Mutating a minibinder against an Actinomycetes cupin

The target is a cupin from Actinomycetes: MKYVQSGGTTAAGPSDWFTGAVYIDGVQSPGEDSTLSCAHVRFTPGARTFWHTHPQGQTLYVTDGIGWVGTRTSTTQEIRPGDVVFIEPGEEHWHGATPERFMSHVALNEADDEGRVVTWLDPVTDDEYSA

The starting binder, our first reference: MSEAEIRYALALEILSIIESIASLVRENGTSEAFGDLSEEEADAIADRLESMAATVRAIIAELRQQIEEENQ

Folding the sequences together gives this model.
């Protein structure tokens, strides 16, 4: 057996920001030389983000599984591999896996002038998740 | 694989995705499938994606050199 020490690229999504188990493989975080935040995010069945906003918007690209996305003004919409979602700056939204399947996506975000990438709001209730 | 090799593989995948989205938006961004974006909106989205791609290319170059140094 050969052992390769993990590079620490996979992190568990904090329970303050996610319902259920979510795993994040980060590639870039914002800093002095770049505003870019990008990662590959994996949601277990039933797992989802809390409601949140991005000051510079967000681009999602679904890589596997079946997911859902919702906004305050829309019903829950299904997303599948190859789908692209553009979230507008300041738009309250959530996304995650369906109850029966995993879902994974790439997330592309940018920090604002104050270094903020995201503002987390309340959990997505079961009723909101199923709406 | 080393930490740098893992991050390098992920960065390559993400670069390919960014470039695919940017190409899609430039070619089809004003279509109904994209919610009827104006040409100006589509170009702005594509420009932002291409700027992100440039950042990821720089990360890839740094990781490639780090991996080469680790293998010496």
């Amino acid at each position: 057996m050969k052992y390769v020490q993990s590079g620490g690229t996979t992190a568990a999504g904090p329970s303050d920001w996610f319902t259920g188990a979510v795993y994040i493989d980060g590639v870039q975080s914002p800093g002095e030389d770049s505003t870019l935040s990008c990662a590959h995010v994996r949601f277990t069945p039933g797992a989802r983000t809390f409601w949140h906003t991005h000051p510079q918007g967000q681009t999602l690209y679904v890589t596997d599984g079946i997911g859902w996305v919702g906004t305050r003004t829309s019903t829950t919409q299904e997303i599948r591999p190859g789908d692209v979602v553009f979230i507008e700056p300041g738009e309250e939204h959530w996304h995650g896996a369906t109850p029966e399947r995993f879902m994974s996506h790439v997330a592309l975000n940018e920090a604002d002038d104050e270094g903020r990438v995201v503002t987390w709001l309340d959990p997505v209730t079961d009723d909101e998740y199923s709406a | 694989m080393s930490e740098a090799e893992i991050r390098y593989a992920l960065a390559l995948e993400i670069l390919s995705i960014i470039e695919s989205i940017a190409s899609l938006v430039r070619e089809n961004g004003t279509s109904e499938a994209f919610g009827d974006l104006s040409e100006e909106e589509a170009d702005a989205i594509a420009d932002r994606l291409e700027s992100m791609a440039a950042t990821v290319r720089a990360i890839i170059a740094e990781l490639r050199q780090q991996i080469e140094e680790e293998n010496q």

Every structure and binding outcome here is predicted by computation, and none is measured.

Step 1. The binder takes serine 2 to valine and isoleucine 45 to alanine. Ser2 has no lasting target contact; Ile45, on helix 2, rests against target Phe86. Under these mutations, predicted affinity goes down sharply. No reliable bound arrangement emerges, possibly because alanine is too short to cover the aromatic ring, though the mutations are not separated.

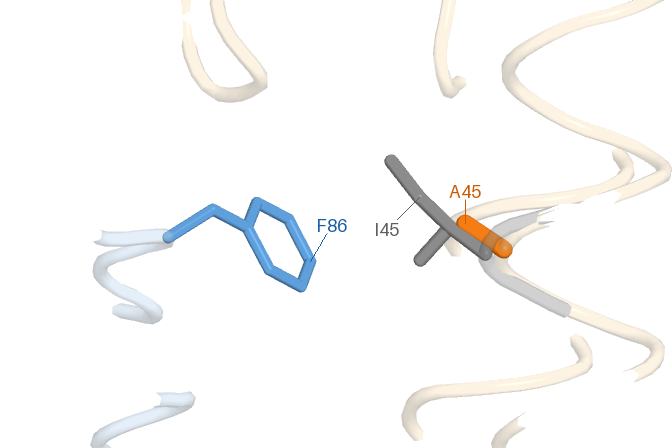
Isoleucine 45 to alanine, overlaid on the reference pose, with the old side chain gray, the new one orange and target Phe86 blue. In every panel, a dashed line is a polar contact in that particular model; some don't hold up in repeat predictions, and the text doesn't count them.

Step 2. The mutations are methionine 1 to phenylalanine, leucine 10 to histidine and leucine 49 to isoleucine. Leu10, on helix 1, lies against target Asp25 and Val27; Met1 grazes target Val4 and Gln5, and Leu49 target Leu108. For this binder, the trio is predicted to hinder binding greatly. Its placement becomes uncertain. Polar histidine may suit Val27 poorly, but the other mutations could contribute.

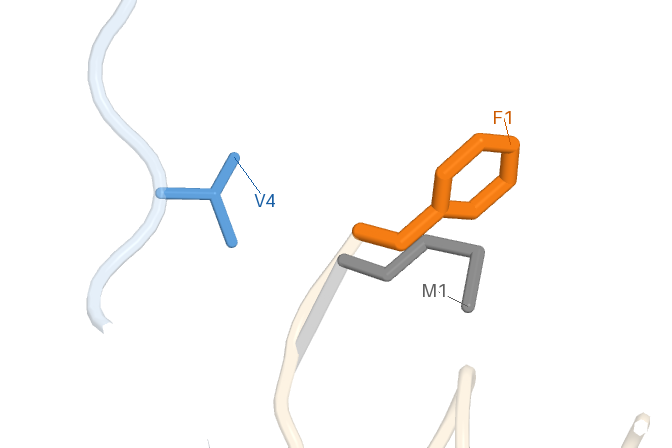
Methionine 1 to phenylalanine, overlaid near target Val4.

Step 3. Glutamate 3 to aspartate accompanies methionine 52 to proline. Glu3 touches target Gly7, while Met52 spans target Leu36, Leu108 and Glu110. The pair: a far worse predicted binder. No dependable complex forms. Proline probably disrupts helix 2 while removing a long nonpolar side chain.

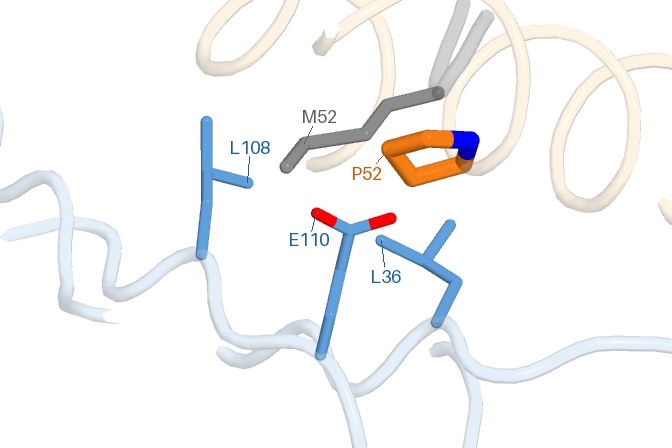
Methionine 52 to proline, overlaid near target Leu36, Leu108 and Glu110.

Step 4. Isoleucine 45 to leucine reshapes a contact with target Phe86. Under this mutation, modelled affinity goes up, and the variant becomes the reference. Leu45 keeps that contact, while binder Glu3 gains target Thr9 and binder Leu10 gains target His40. Leucine branches farther from the backbone, which may suit the helix while preserving hydrophobic cover.

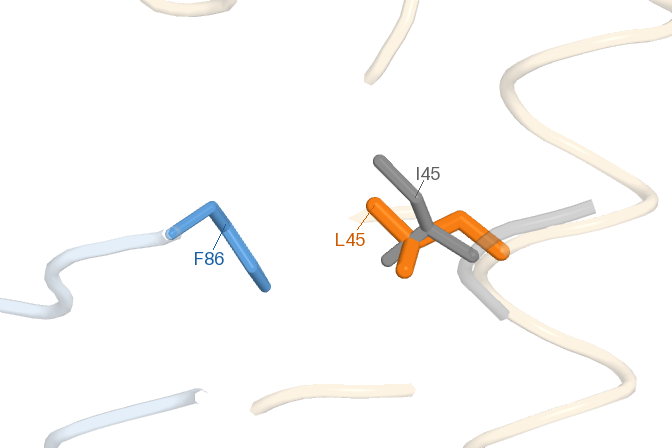
Isoleucine 45 to leucine beside target Phe86.

Step 5. Methionine 52 to isoleucine alters the residue spanning target Leu36, Leu108 and Glu110. For this binder, the swap is expected to hinder binding severely. The model finds no convincing placement. Hydrophobicity alone seems insufficient here; methionine's reach and flexibility probably matter.

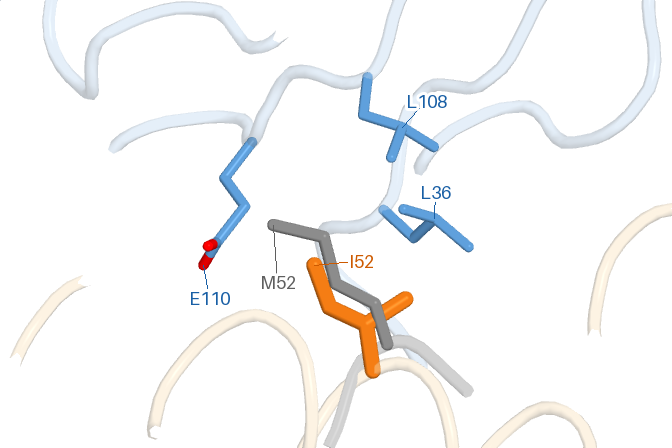
Methionine 52 to isoleucine with target Leu36, Leu108 and Glu110.

Step 6. Arginine 7 to phenylalanine and leucine 49 to phenylalanine join methionine 52 to isoleucine. Arg7 and Leu49 only brush target Thr9 and Leu108, respectively; Met52 covers target Leu36, Leu108 and Glu110. The combination: a much worse binder in the prediction. The interface is unresolved, and Ile52 could suffice to explain that, given step 5.

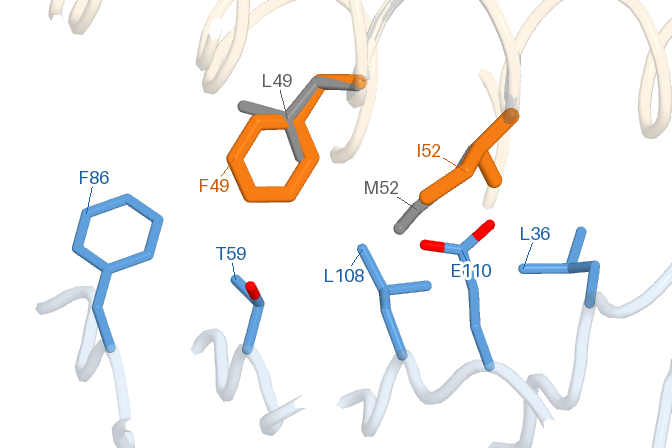
Methionine 52 to isoleucine and leucine 49 to phenylalanine, overlaid near target Leu36, Phe86 and Leu108.

Step 7. Glutamate 3 to aspartate shortens an early helix 1 residue that touches target Thr9. Under this mutation, computed affinity holds about steady, and the reference stays. Asp3 meets target Gly7 instead. This tolerance points to proline as the trouble in step 3.

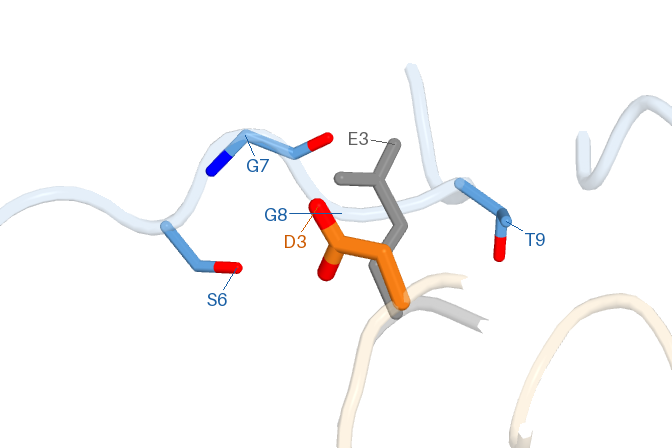
Glutamate 3 to aspartate near target Gly7 and Thr9.

Step 8. Arginine 7 to glycine comes with leucine 10 to arginine. Arg7 skims target Thr9, and Leu10 sits against target Asp25, Val27 and His40. For this binder, the pair strongly hinders predicted binding. No contacts can be trusted. Glycine may loosen helix 1, and arginine may put charge where nonpolar packing is needed.

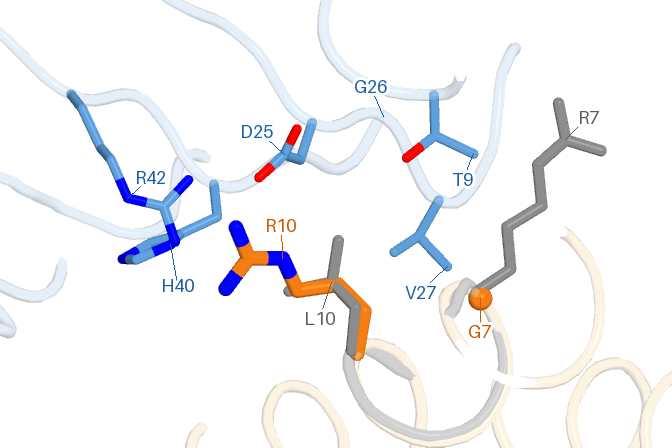
Leucine 10 to arginine and arginine 7 to glycine, overlaid near target Thr9, Asp25, Val27 and His40.

Step 9. Glutamate 13 to threonine changes a helix 1 residue that just reaches target Thr63. Threonine here: a far worse modelled binder. Docking becomes uncertain, which so faint a contact does not explain. Threonine's weaker helix preference is one possibility.

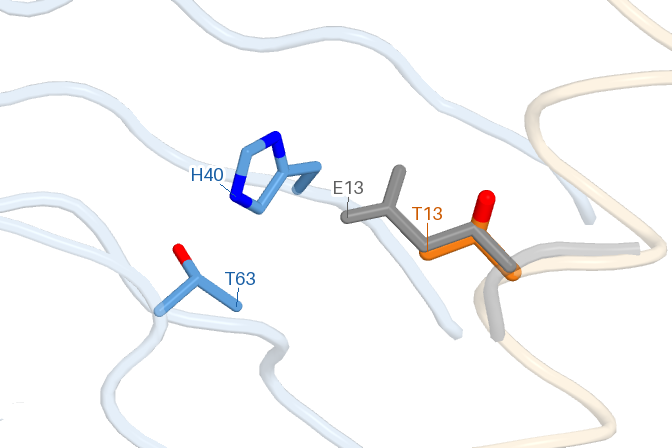
Glutamate 13 to threonine, overlaid near target His40 and Thr63.

Step 10. Serine 16 to proline, in helix 1, accompanies glycine 35 to leucine, in the connecting loop. Neither old residue holds a target contact. Under these mutations, predicted affinity rises, and both enter the reference. Leu35 meets target Phe86 as binder Phe34 leaves it; binder Ile21 gains target Thr59, and binder Ile14 loses target Val27. Leucine may cover the ring better, although Pro16, without a lasting contact itself, could help by reshaping the helix.

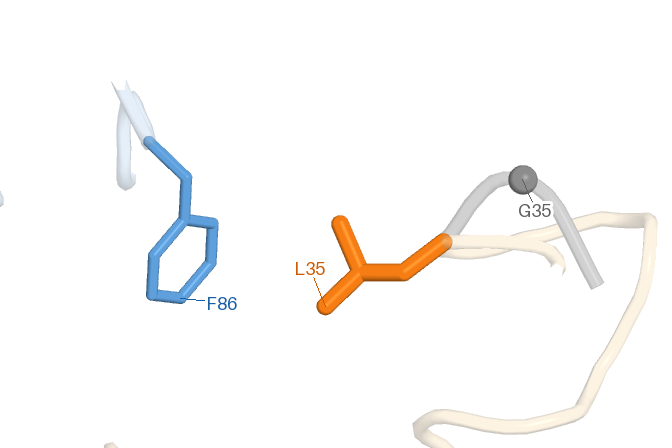
Glycine 35 to leucine beside target Phe86.

Step 11. Isoleucine 6 to leucine alters a helix 1 contact with target Thr9. For this binder, the mutation is computed to be roughly binding-neutral and is not kept. Leu6 leans on target Gly8, apparently an even trade along the same loop.

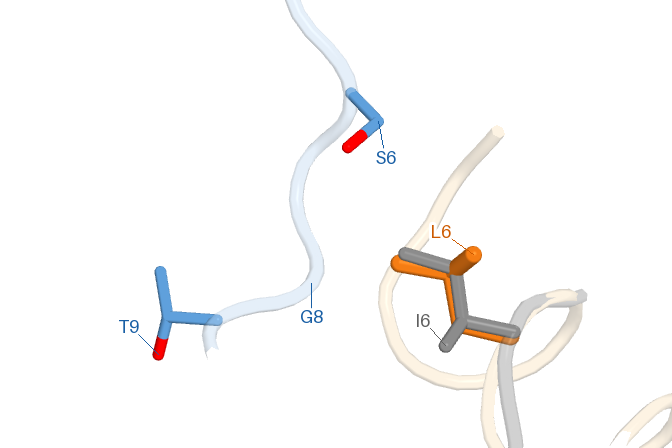
Isoleucine 6 to leucine near target Gly8 and Thr9.

Step 12. Isoleucine 6 to glutamate puts a charge on the residue touching target Thr9. Glutamate here: a better predicted binder, and the new reference. Glu6 only grazes target Ser6, so contacts do not explain the gain. A polar side chain may simply suit this edge of the interface.

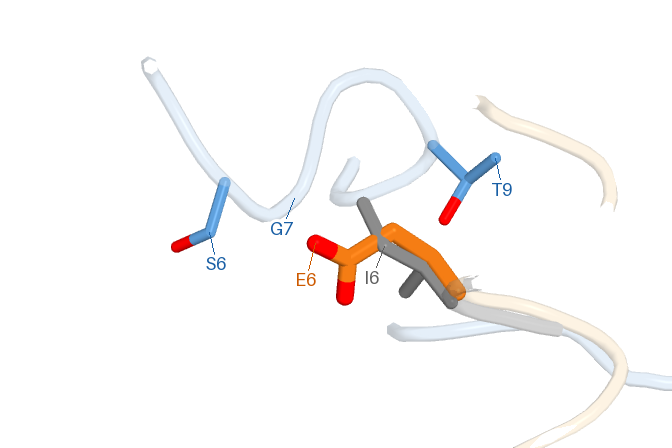
Isoleucine 6 to glutamate near target Ser6, Gly7 and Thr9.

Step 13. The mutations are isoleucine 17 to tyrosine and leucine 49 to phenylalanine, one in each helix. Ile17 rests on target Tyr61; Leu49 brushes target Thr59, Phe86 and Leu108. Under this pair, expected affinity goes down, and the reference stands. Tyr17 adds target Thr63 and Val106, Phe49 firms up leucine's light contacts, and binder Phe34 regains target Phe86. However, binder Leu10 and Leu45 lose target His40 and Phe86, respectively. The larger rings may displace more useful packing.

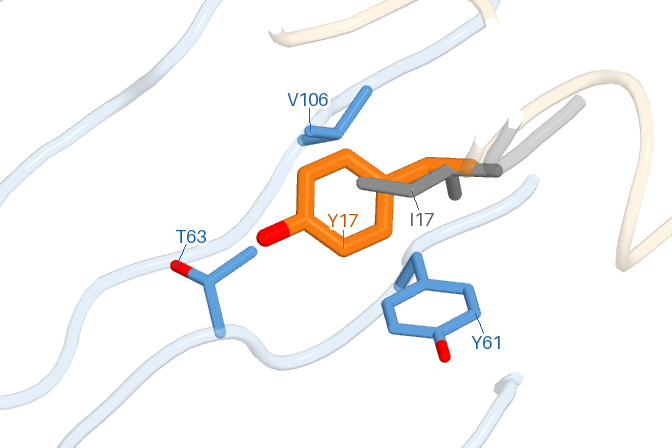
Isoleucine 17 to tyrosine with target Tyr61, Thr63 and Val106.

Step 14. Glutamate 3 to arginine accompanies arginine 48 to isoleucine. Glu3 touches target Thr9; Arg48, on helix 2, hydrogen-bonds to the target's Gln56 backbone and forms a salt bridge with its Glu110. For this binder, the pair is predicted to hinder binding badly. No credible complex appears. Isoleucine can make neither polar interaction, a likely cause, though Arg3 is not tested alone.

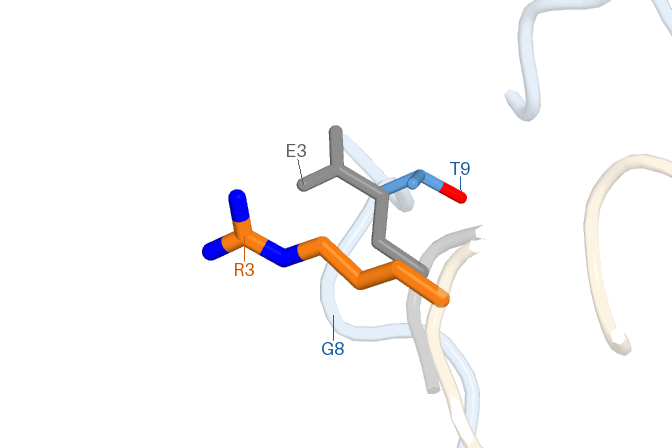
Glutamate 3 to arginine, overlaid near target Gly8 and Thr9.

Step 15. Leucine 35 to glycine comes with alanine 61 to glycine. Leu35 covers target Phe86, whereas Ala61, on helix 2, has no regular target partner. Both glycines together: a far worse computed binder. Neither holds a target contact. This fits a role for leucine on the ring, but Gly61 may also weaken its helix.

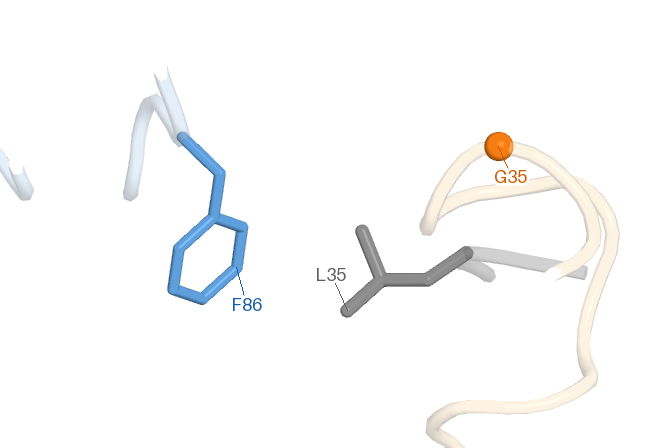
Leucine 35 to glycine beside target Phe86.

Step 16. The mutations are leucine 12 to arginine, alanine 54 to serine and threonine 55 to glutamate. Only Thr55, on helix 2, steadily touches the target, at Leu36. Under these mutations, modelled affinity goes up, and all three join the reference. Glu55 keeps that contact and hydrogen-bonds to target Ser34, while binder Ala11 gains target Val27. Glutamate's length plausibly allows both packing and bonding. Arg12 and Ser54 make no lasting contact but could contribute indirectly.

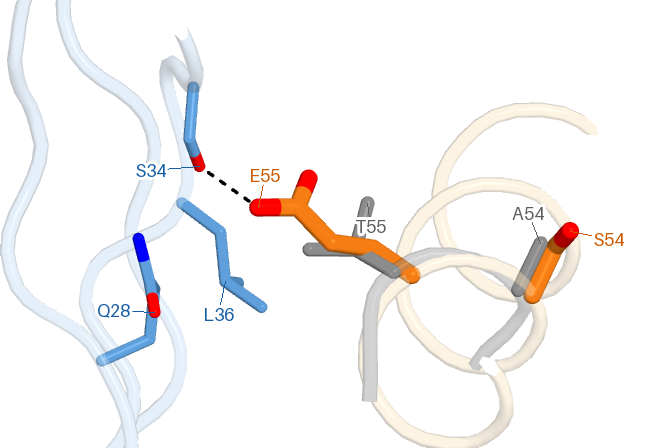
Threonine 55 to glutamate and alanine 54 to serine near target Gln28, Ser34 and Leu36.

Step 17. Isoleucine 18 to methionine and leucine 45 to glutamate alter contacts with target Leu108 and Phe86, respectively. For this binder, the pair hinders predicted binding and is dropped. Met18, on helix 1, retains its partner, but Glu45 loses the ring. Binder Met52 leaves target Leu108, and binder Arg48 adds packing against target Glu110. A carboxylate probably suits the aromatic patch poorly, though Met18 may share the blame.

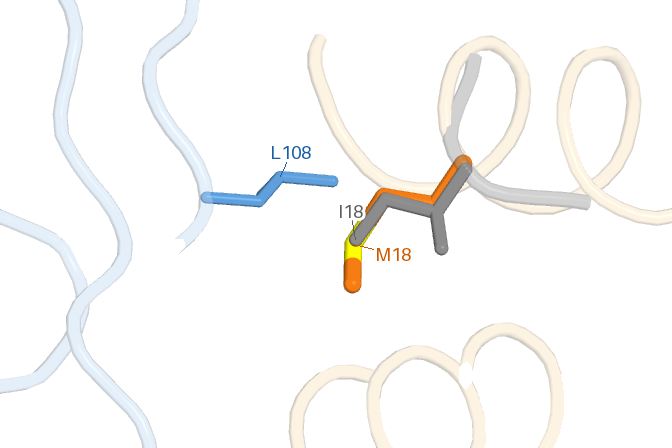
Isoleucine 18 to methionine beside target Leu108.

Step 18. Leucine 10 to lysine changes the residue lying against target Asp25, Val27 and His40. Lysine here: a much worse binder by prediction. The binder has no reliable placement. Despite the nearby aspartate, this site seems to prefer nonpolar packing, consistent with the histidine and arginine variants.

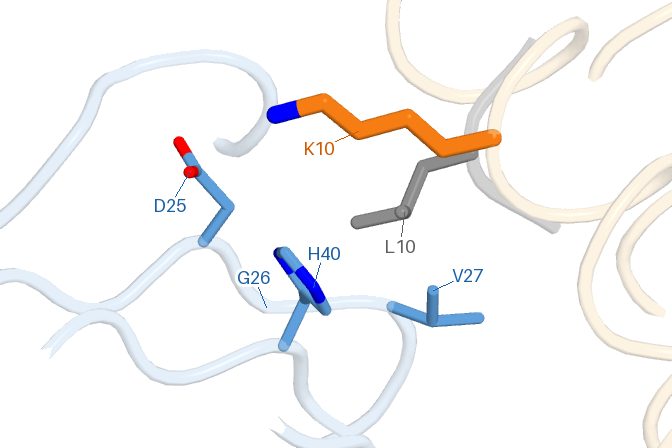
Leucine 10 to lysine, overlaid near target Asp25, Val27 and His40.

The best design is the reference from step 16, with a confidently modelled interface and far better predicted binding than the start. It carries Glu6, Arg12, Pro16, Leu35, Leu45, Ser54 and Glu55: MSEAEERYALAREILPIIESIASLVRENGTSEAFLDLSEEEADALADRLESMASEVRAIIAELRQQIEEENQ

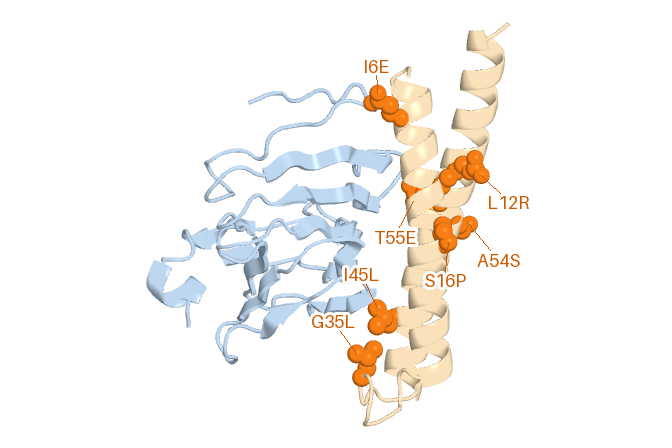
The final complex, with the target pale blue, the binder pale orange and side chains that differ from the start as orange spheres.

Against this target, the predictions favor an aliphatic face laid across the strands. On binder helix 1, Leu10 meets target Asp25, Val27 and His40, while Ile14, Ile17 and Ile18 cover target Cys38, Val106, Tyr61 and Leu108. Binder Ile21, Val25, Leu35 and Leu45 surround target Phe86, with leucine preferred to isoleucine at 45. Binder position 52 favors long, flexible methionine over target Leu36 and Leu108.

Long polar side chains border this face: binder Arg7 bonds to target Val27 and Gln28, binder Arg48 to target Gln56 and Glu110, and binder Glu55 to target Ser34. The predictions also favor glutamate at binder positions 6 and 13, and disfavor lysine at 10, threonine at 13 and isoleucine at 52. Less certainly, since these mutations come in combination, they argue against shrinking 35 or 45, charging 45, removing Arg48, placing proline at 52, or putting aromatic rings at both 17 and 49.